Interviewer: What is the target?

Designer: Integration host factor subunit beta from Alphaproteobacteria, part of a protein that bends DNA.

Interviewer: And the site?

Designer: It spans helices and strands, with hydrophobic patches bordered by many basic side chains. The binder is a 64-residue minibinder with two helices joined by a loop. All the structures and binding effects here are computed, not measured.

Interviewer: The target sequence is: MIKSELVLRIAEQNPHLYQRDVENIVNAILDTIVDALARGDRVELRGFGAFSVKKRDARIGRNPRTGETVPVSEKVIPVFKTGKEMRLRLNGGSSASGTAGGEQTQPAIAARAVD

The starting binder is: SEAEIIMAMLSYLMAERGYNYLRSLLRDMEERGEDEDDIEDVREIIAGHEEGLRAIMMFIRRAQ

Structure prediction before any mutation:
């Protein structure tokens, strides 16, 4: 339970605060970040990753198995670029041009959100 | 450092919220019978979130 652990860590550093108050502060921080993402902002958490949102417009798609047209609704897709590759880069990674990232070179899913 | 652990925990919570939303979104897309290519794209994004969550958790546990 990472949220409970975060709350306890902050509460230990701030013994004059009730644990419920610390929890409310943590929730407010998270909600603020969510609101920024909802506006289309990118949020970078240095060393751990970056969060952004890709909006897909509504369209008419096709079921490739049946050929039927299918309405595709507008969607908001959160994209998290994994910190695994960024962590390796921040640790000084390979200096070879083109391949900083260490032994795992498949961060593509998290990083493949297209503008 | 303590700041790094706190940032890692916040990063985990944000990625977890995105993951939970994506799972709900995928369920809705499957129920509506949306385009299979779009469904597979969302599945790939979910898998990326799972990998990132595991990596951040490993960092948190090693730092403690």
């Amino acid at each position: 339970m990472i949220k409970s652990e975060l709350v306890l860590r902050i509460a230990e550093q701030n013994p004059h605060l009730y644990q419920r108050d610390v929890e409310n502060i943590v929730n407010a921080i998270l909600d603020t970040i969510v609101d920024a993402l909802a506006r289309g902002d990118r949020v970078e958490l240095r060393g751990f990753g970056a969060f952004s949102v890709k909006k897909r417009d509504a369209r008419i798609g096709r079921n490739p198995r049946t050929g039927e047209t299918v309405p595709v609704s507008e969607k908001v897709i959160p994209v998290f670029k994994t910190g695994k590759e960024m962590r390796l880069r921040l640790n000084g990674g390979s200096s070879a041009s083109g391949t900083a990232g260490g032994e795992q070179t498949q961060p593509a899913i998290a990083a493949r959100a297209v503008d | 450092s303590e700041a790094e652990i706190i940032m890692a925990m916040l990063s985990y919570l944000m990625a977890e919220r995105g993951y939970n939303y994506l799972r709900s979104l995928l369920r809705d897309m499957e129920e509506r019978g949306e385009d299979e290519d779009d469904i597979e794209d969302v599945r790939e994004i979910i898998a990326g979130h799972e990998e990132g969550l595991r990596a951040i958790m490993m960092f948190i546990r090693r730092a403690q």

In the first trial, which way, if any, would E4->V/A8->V/Y21->F move binding?

Designer: Downward, by prediction. In the starting binder's first helix, E4 grazes target F48, A8 rests against it, and Y21 lies on target P78 while hydrogen-bonding to the backbone of V76. Phenylalanine lacks the hydroxyl for such a bond, and valine may fit poorly at position 8. The variant has no reliable pose, so both are conjectures. The start remains the working design.

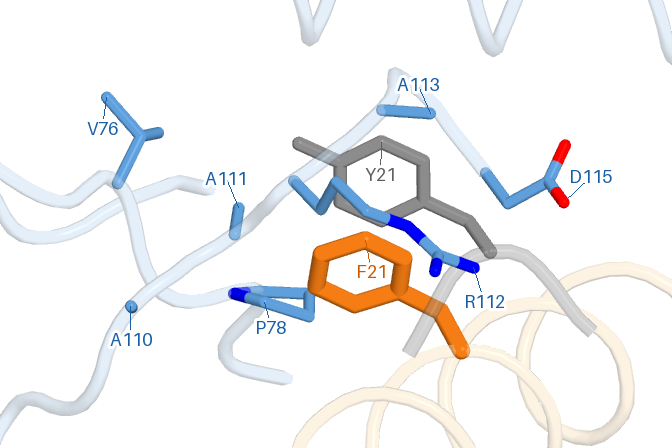
Binder Y21->F near target V76 and P78, with the old side chain gray, the new one orange and target residues blue. In every panel, a dashed line is a polar contact in that particular model; the description keeps to bonds found in a majority of the models.

Interviewer: Choose one label for M7->V/M14->E/R17->P: beneficial, detrimental or neutral.

Designer: Detrimental, by a large predicted margin. Binder M7 normally contacts target L45 and F48, M14 sits among target L30, I33, V34 and F51, and R17 forms a salt bridge with target D31. The variant cannot be placed with confidence, but a charge in a hydrophobic patch and a proline within a helix are both plausible liabilities.

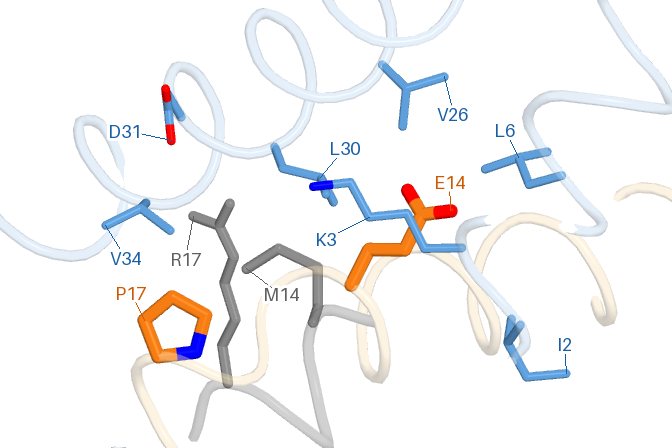
Binder M14->E/R17->P, overlaid on the earlier pose, near target L30, D31 and V34.

Interviewer: Could M14->A alone cost the binder some of its grip?

Designer: No, the predicted grip stays about as before. Alanine keeps target I33 and F51 but gives up L30 and V34. Elsewhere, binder M7 loses target L45, while binder R62 picks up target L90. The long methionine seems dispensable, though the swap is not adopted in this trial.

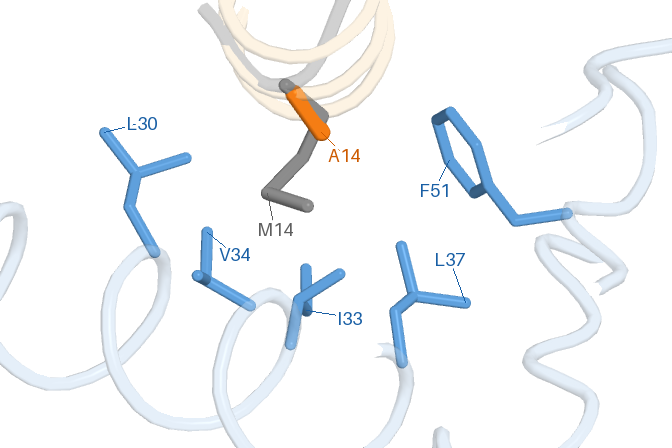
Binder M14->A beside target L30, I33, V34 and F51.

Interviewer: In what direction would M9->S/Y12->V/L25->Q move binding?

Designer: Steeply downward, the prediction says. Binder M9 nestles among target I2, E5, L6 and R9, with binder Y12 also covering that I2 and binder L25 lying against target K75. Smaller or more polar side chains would probably thin this packing, but there is no dependable pose, and no single swap can be blamed.

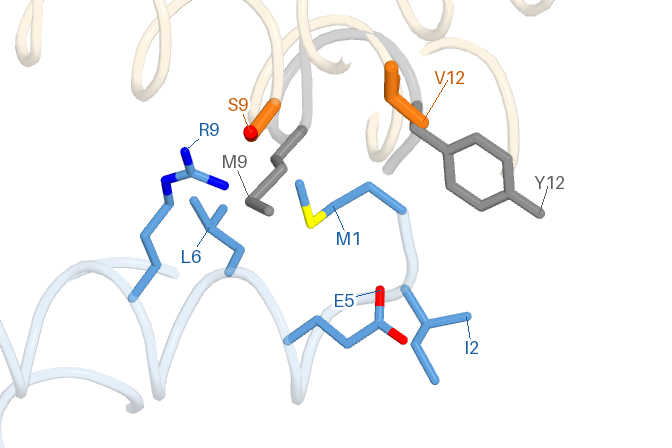
Binder M9->S/Y12->V beside target I2, E5, L6 and R9.

Interviewer: Is I6->P/D35->P/A55->L beneficial, detrimental or neutral?

Designer: Beneficial, with a large predicted gain. In the binder's second helix, A55 has no lasting contact, whereas leucine reaches target M86, R87 and L90. Loop position 35 trades a salt bridge with target R59 for packing against G61 and V72, and binder P6 only brushes target L6, where isoleucine sits snugly. Binder R62 also engages target L90. Added hydrophobic burial may explain the gain, but the swaps share the credit, and all three enter the working design.

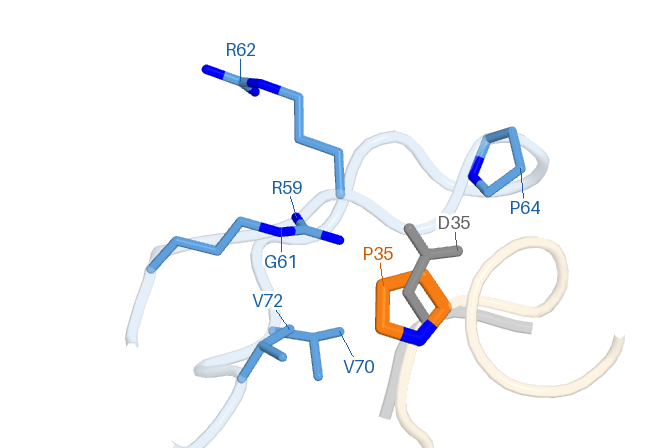
Binder D35->P near target R59, G61 and V72.

Interviewer: Could A8->F/M57->L/R62->E loosen that design's grip?

Designer: Yes, the modelled grip loosens greatly. Binder F8 contacts target F48 as alanine does, but L57 hardly reaches target I2, and E62 loses arginine's packing and backbone hydrogen bond with target L90. Binder M7 also leaves target F48, perhaps displaced by the new ring, although the three effects cannot be separated.

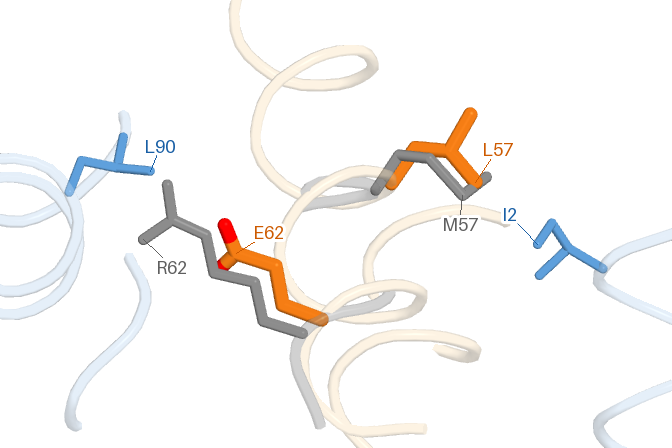
Binder M57->L/R62->E with target I2 and L90.

Interviewer: Which way, if any, would M14->A move binding on the present working design?

Designer: Upward, by prediction, so it is carried forward. Alanine again keeps target I33 and F51 while releasing L30 and V34. This time binder M7 gains target I109, and binder L10 regains target L6. The smaller residue may let the helix settle differently in this background. Its own contacts match those of the earlier, neutral trial, so they cannot explain the difference.

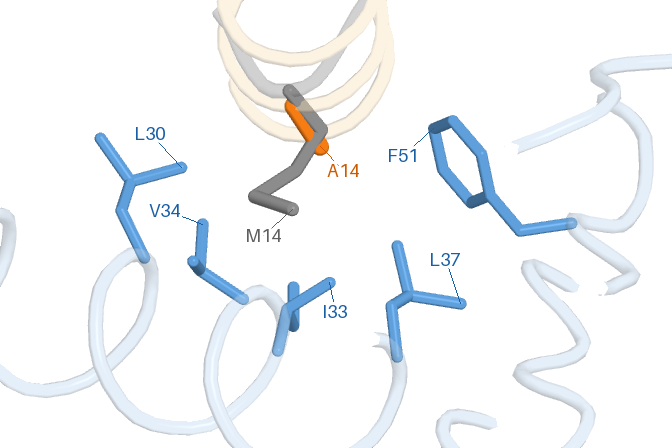
Binder M14->A among target L30, I33, V34 and F51.

Interviewer: Which label suits R61->K: beneficial, detrimental or neutral?

Designer: Neutral, as computed. Lysine keeps the positive charge but not arginine's salt bridge to target E5, and binder M7 slips off target I109. That bridge seems to contribute little, as often happens with charge pairs exposed to water. The working design keeps arginine.

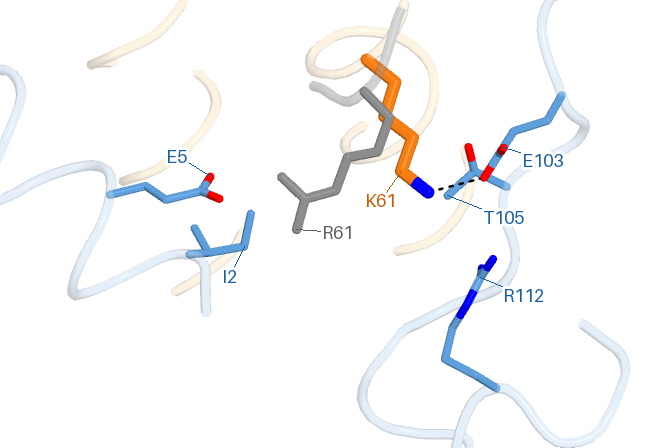
Binder R61->K near target I2 and E5.

Interviewer: Could R32->P/L55->F/R62->Y cost some grip?

Designer: Yes, a great deal of predicted grip. Binder P32 removes a positive charge near target K75, but only skims the target and may distort the end of its own helix. Binder F55 keeps leucine's contacts with target T82, R87 and L90, while binder Y62 loses arginine's hold on that L90. A salt bridge from binder E51 to target R87 appears, and one from binder E2 to target R9 goes. No single cause is isolated.

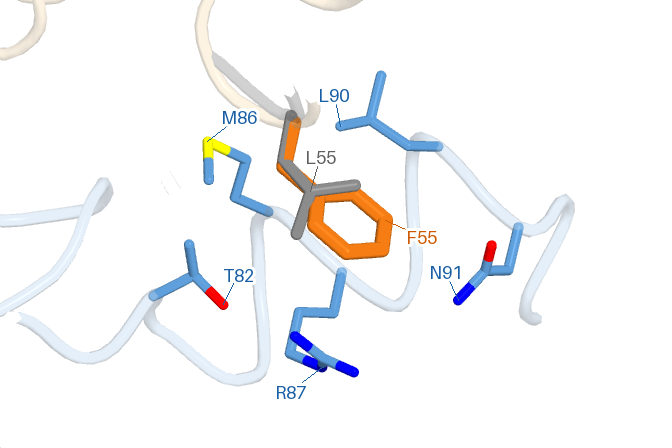
Binder L55->F beside target T82, R87 and L90.

Interviewer: Where would E4->D/R43->K/L55->E take binding?

Designer: Downward, in the prediction. Binder D4 preserves the salt bridge to target R89, and position 43 has no stable contact either way. Binder E55 retains leucine's neighbours and adds a hydrogen bond to target T82, while binder E2 loses target R9. Stripping water from a carboxylate may cost more than the new bond repays, though that swap is not tested alone.

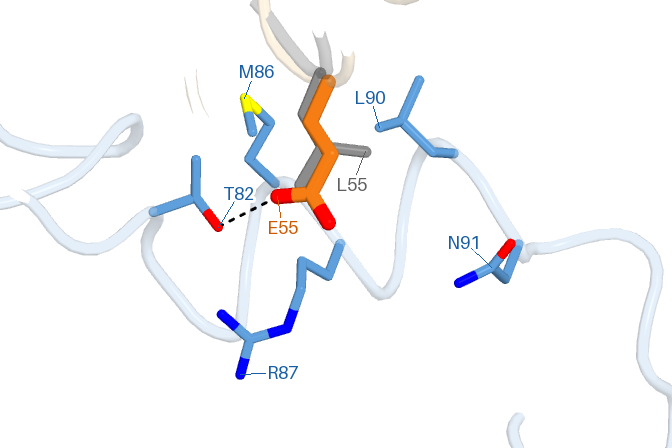
Binder L55->E beside target T82, R87 and L90.

Interviewer: Would you call Q64->D beneficial, detrimental or neutral?

Designer: Detrimental, as modelled. The binder's terminal glutamine lightly touches target E5 and R9. Aspartate holds neither, and binder M58 loses target L90. Repulsion from target E5 is conceivable, but such faint contacts do not really explain the decline.

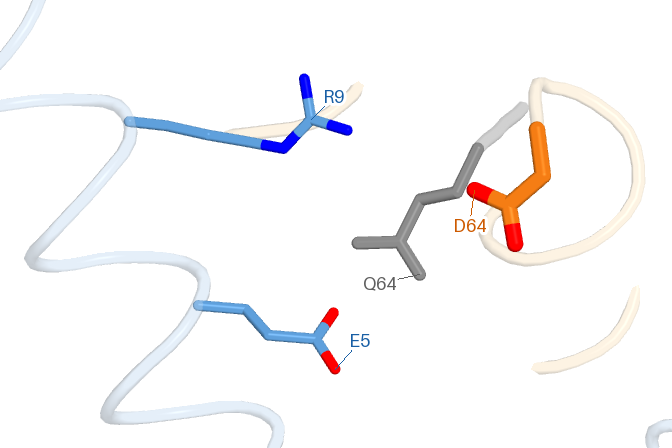
Binder Q64->D near target E5 and R9.

Interviewer: Could L22->S weaken the binder's hold?

Designer: Yes, the hold is expected to weaken. Leucine sits against target P78, whereas serine only grazes I77 and P78. Binder L25 gains target I77, and binder M7 loses target I109. A proline ring offers a nonpolar surface, which a short, polar side chain probably covers poorly.

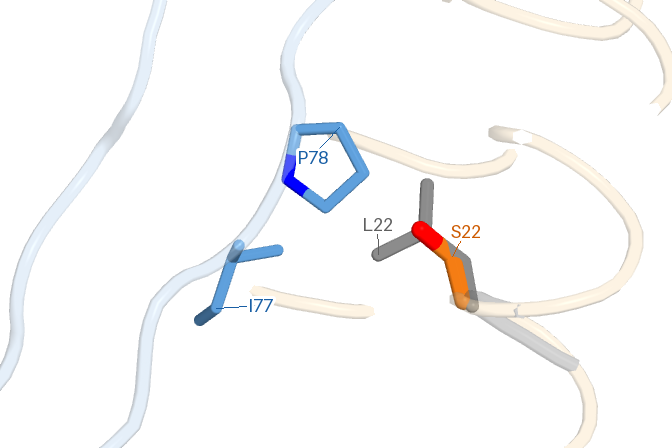
Binder L22->S beside target I77 and P78.

Interviewer: In what direction, if any, would R61->E move binding?

Designer: No direction; predicted binding stays roughly put. The salt bridge to target E5 disappears, and glutamate finds no lasting partner. With both lysine and a charge reversal tolerated, this position appears to carry little of the interface. The working design is unchanged.

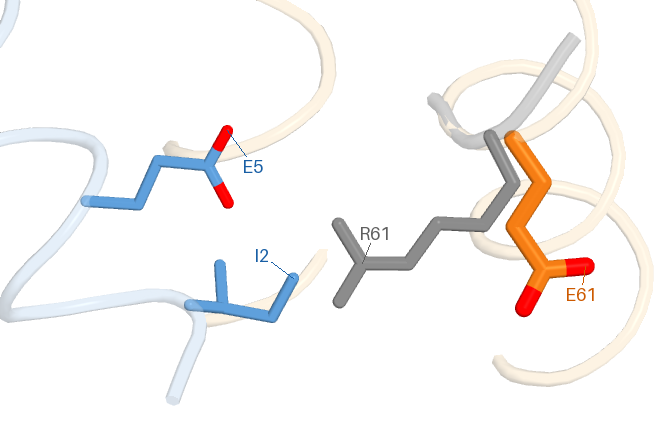
Binder R61->E near target I2 and E5.

Interviewer: Pick a label for A8->G/M58->E/R62->Q: beneficial, detrimental or neutral.

Designer: Neutral, by prediction, and the set is not kept. Binder G8 has less contact with target F48 than alanine does. At target L90, binder E58 packs as methionine does, while Q62 loses the backbone hydrogen bond and retains only a light touch. So losing that bond may not, by itself, explain the earlier large drops involving position 62.

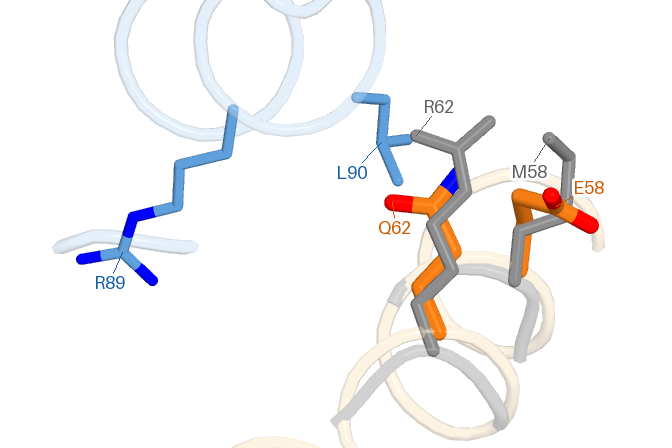
Binder M58->E/R62->Q near target R89 and L90.

Interviewer: Could G33->S/D38->W/M57->V cost the binder grip?

Designer: Yes, the computed grip loosens sharply. Binder D38 pairs with target R59, while tryptophan spreads over target R56, R59, V72 and K75 without offering a countercharge. Binder V57 nearly loses target I2, and position 33 stays marginal. This basic stretch may prefer an acid to a bulky ring, though the shorter residue at 57 or the loss of a flexible loop glycine could also matter.

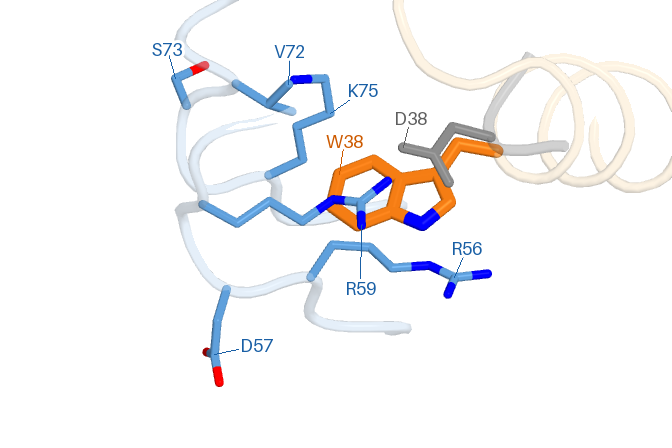
Binder D38->W among target R56, R59, V72 and K75.

Interviewer: Which way would E2->V/R17->K/L22->F shift binding?

Designer: Far downward, as predicted. In the working design, E2 pairs with target R9, R17 pairs with target D31 while lying along L30 and V34, and binder L22 covers target P78. Valine removes a charge, lysine alters reach and phenylalanine adds bulk. Any of these might hurt, but the variant has no trustworthy pose to tell them apart.

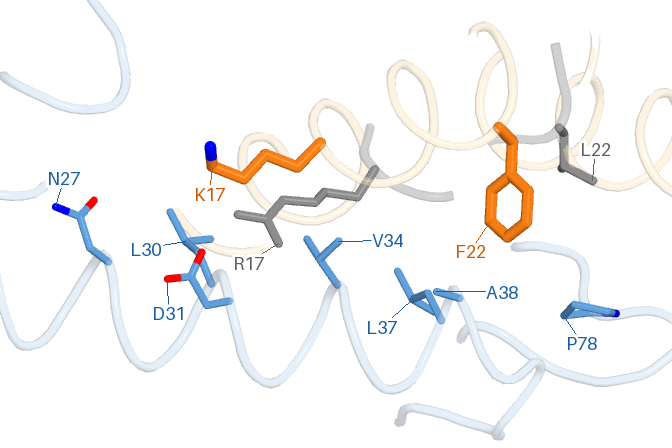
Binder R17->K/L22->F with target L30, D31, V34 and P78.

Interviewer: Beneficial, detrimental or neutral for F59->E?

Designer: Detrimental, the prediction says. Phenylalanine lies against target F48 and L90. Glutamate contacts target F48 and M86 and forms a salt bridge with R89, but binder E4 loses its own bridge to that arginine, and binder R62 loses its hydrogen bond to target L90. The binder seems to give up aromatic packing merely to exchange one charge pair for another.

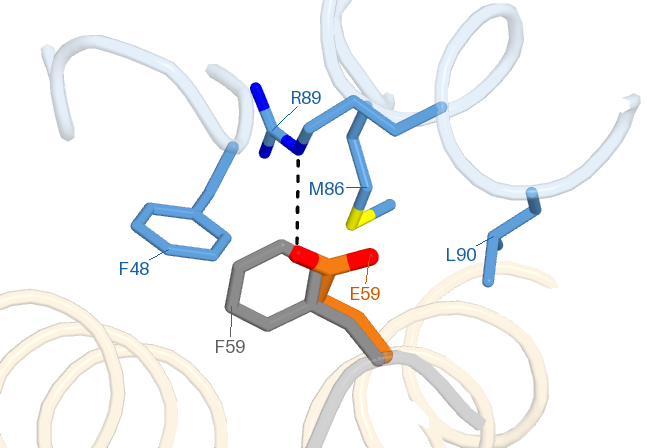
Binder F59->E among target F48, M86, R89 and L90.

Interviewer: Could A8->G/A15->V/R62->Q cost any grip?

Designer: No, the predicted grip tightens, and all three swaps join the working design. Binder A15 contacts target F80, while valine reaches both F51 and F80. Binder G8 only brushes target F48, and Q62 makes glancing contact with target R89 and L90. Elsewhere, binder Q64 gains a hydrogen bond to target E5, and binder A14 loses target I33. The same swaps at 8 and 62 are neutral alongside M58->E, which suggests valine helps by filling space at the two rings, though no variant isolates it.

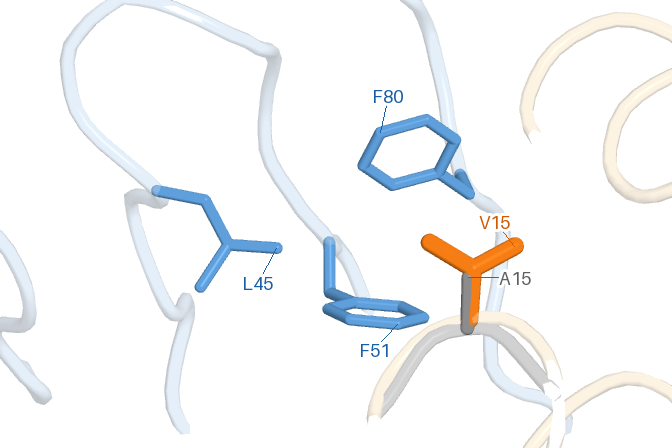
Binder A15->V beside target L45, F51 and F80.

Interviewer: Which design ranks highest overall?

Designer: The one carrying I6->P/A8->G/M14->A/A15->V/D35->P/A55->L/R62->Q. It is predicted to bind far better than the start, with a confidently modelled interface.

Its sequence is: SEAEIPMGMLSYLAVERGYNYLRSLLRDMEERGEPEDDIEDVREIIAGHEEGLRLIMMFIRQAQ

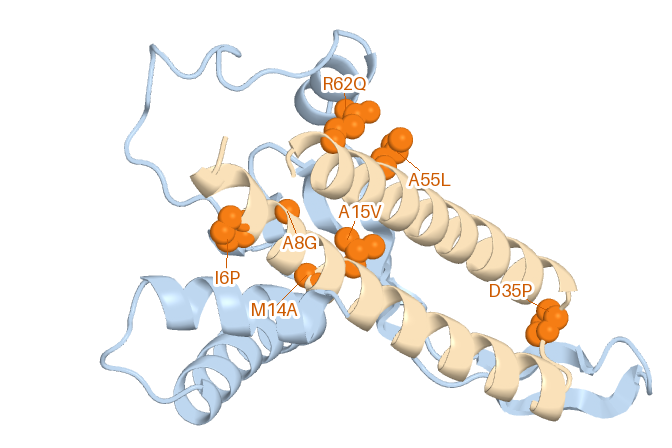
The whole final complex, with the target pale blue, the binder pale orange and side chains that differ from the start as orange spheres.

Interviewer: What does this target want from a binder?

Designer: The predictions favor well-fitted hydrophobic side chains along both helices. Binder M9, Y12, L13 and M57 cover target I2, and binder Y21 and L22 cover target P78. The target's aromatic patch of F48, F51 and F80 takes binder M7, I56 and F59, with a small alanine at 14 and a valine at 15. Leucine at binder position 55 extends the interface to target T82 and L90, and a loop proline at 35 meets target V72.

Around that core, the favored design keeps complementary charges: binder E2, E4, E34, D38 and D41 face target R9, R89, K75, R59 and R56 respectively, and binder R17 faces target D31. Binder position 61 accepts either charge.

The predictions argue most directly against a small polar residue at binder position 22 and acids at 59 or 64. Less certainly, since those swaps come in groups, they disfavor acids at 14 or 55, proline at 17 or 32, bulk at 8 or 38, and shorter side chains against target I2.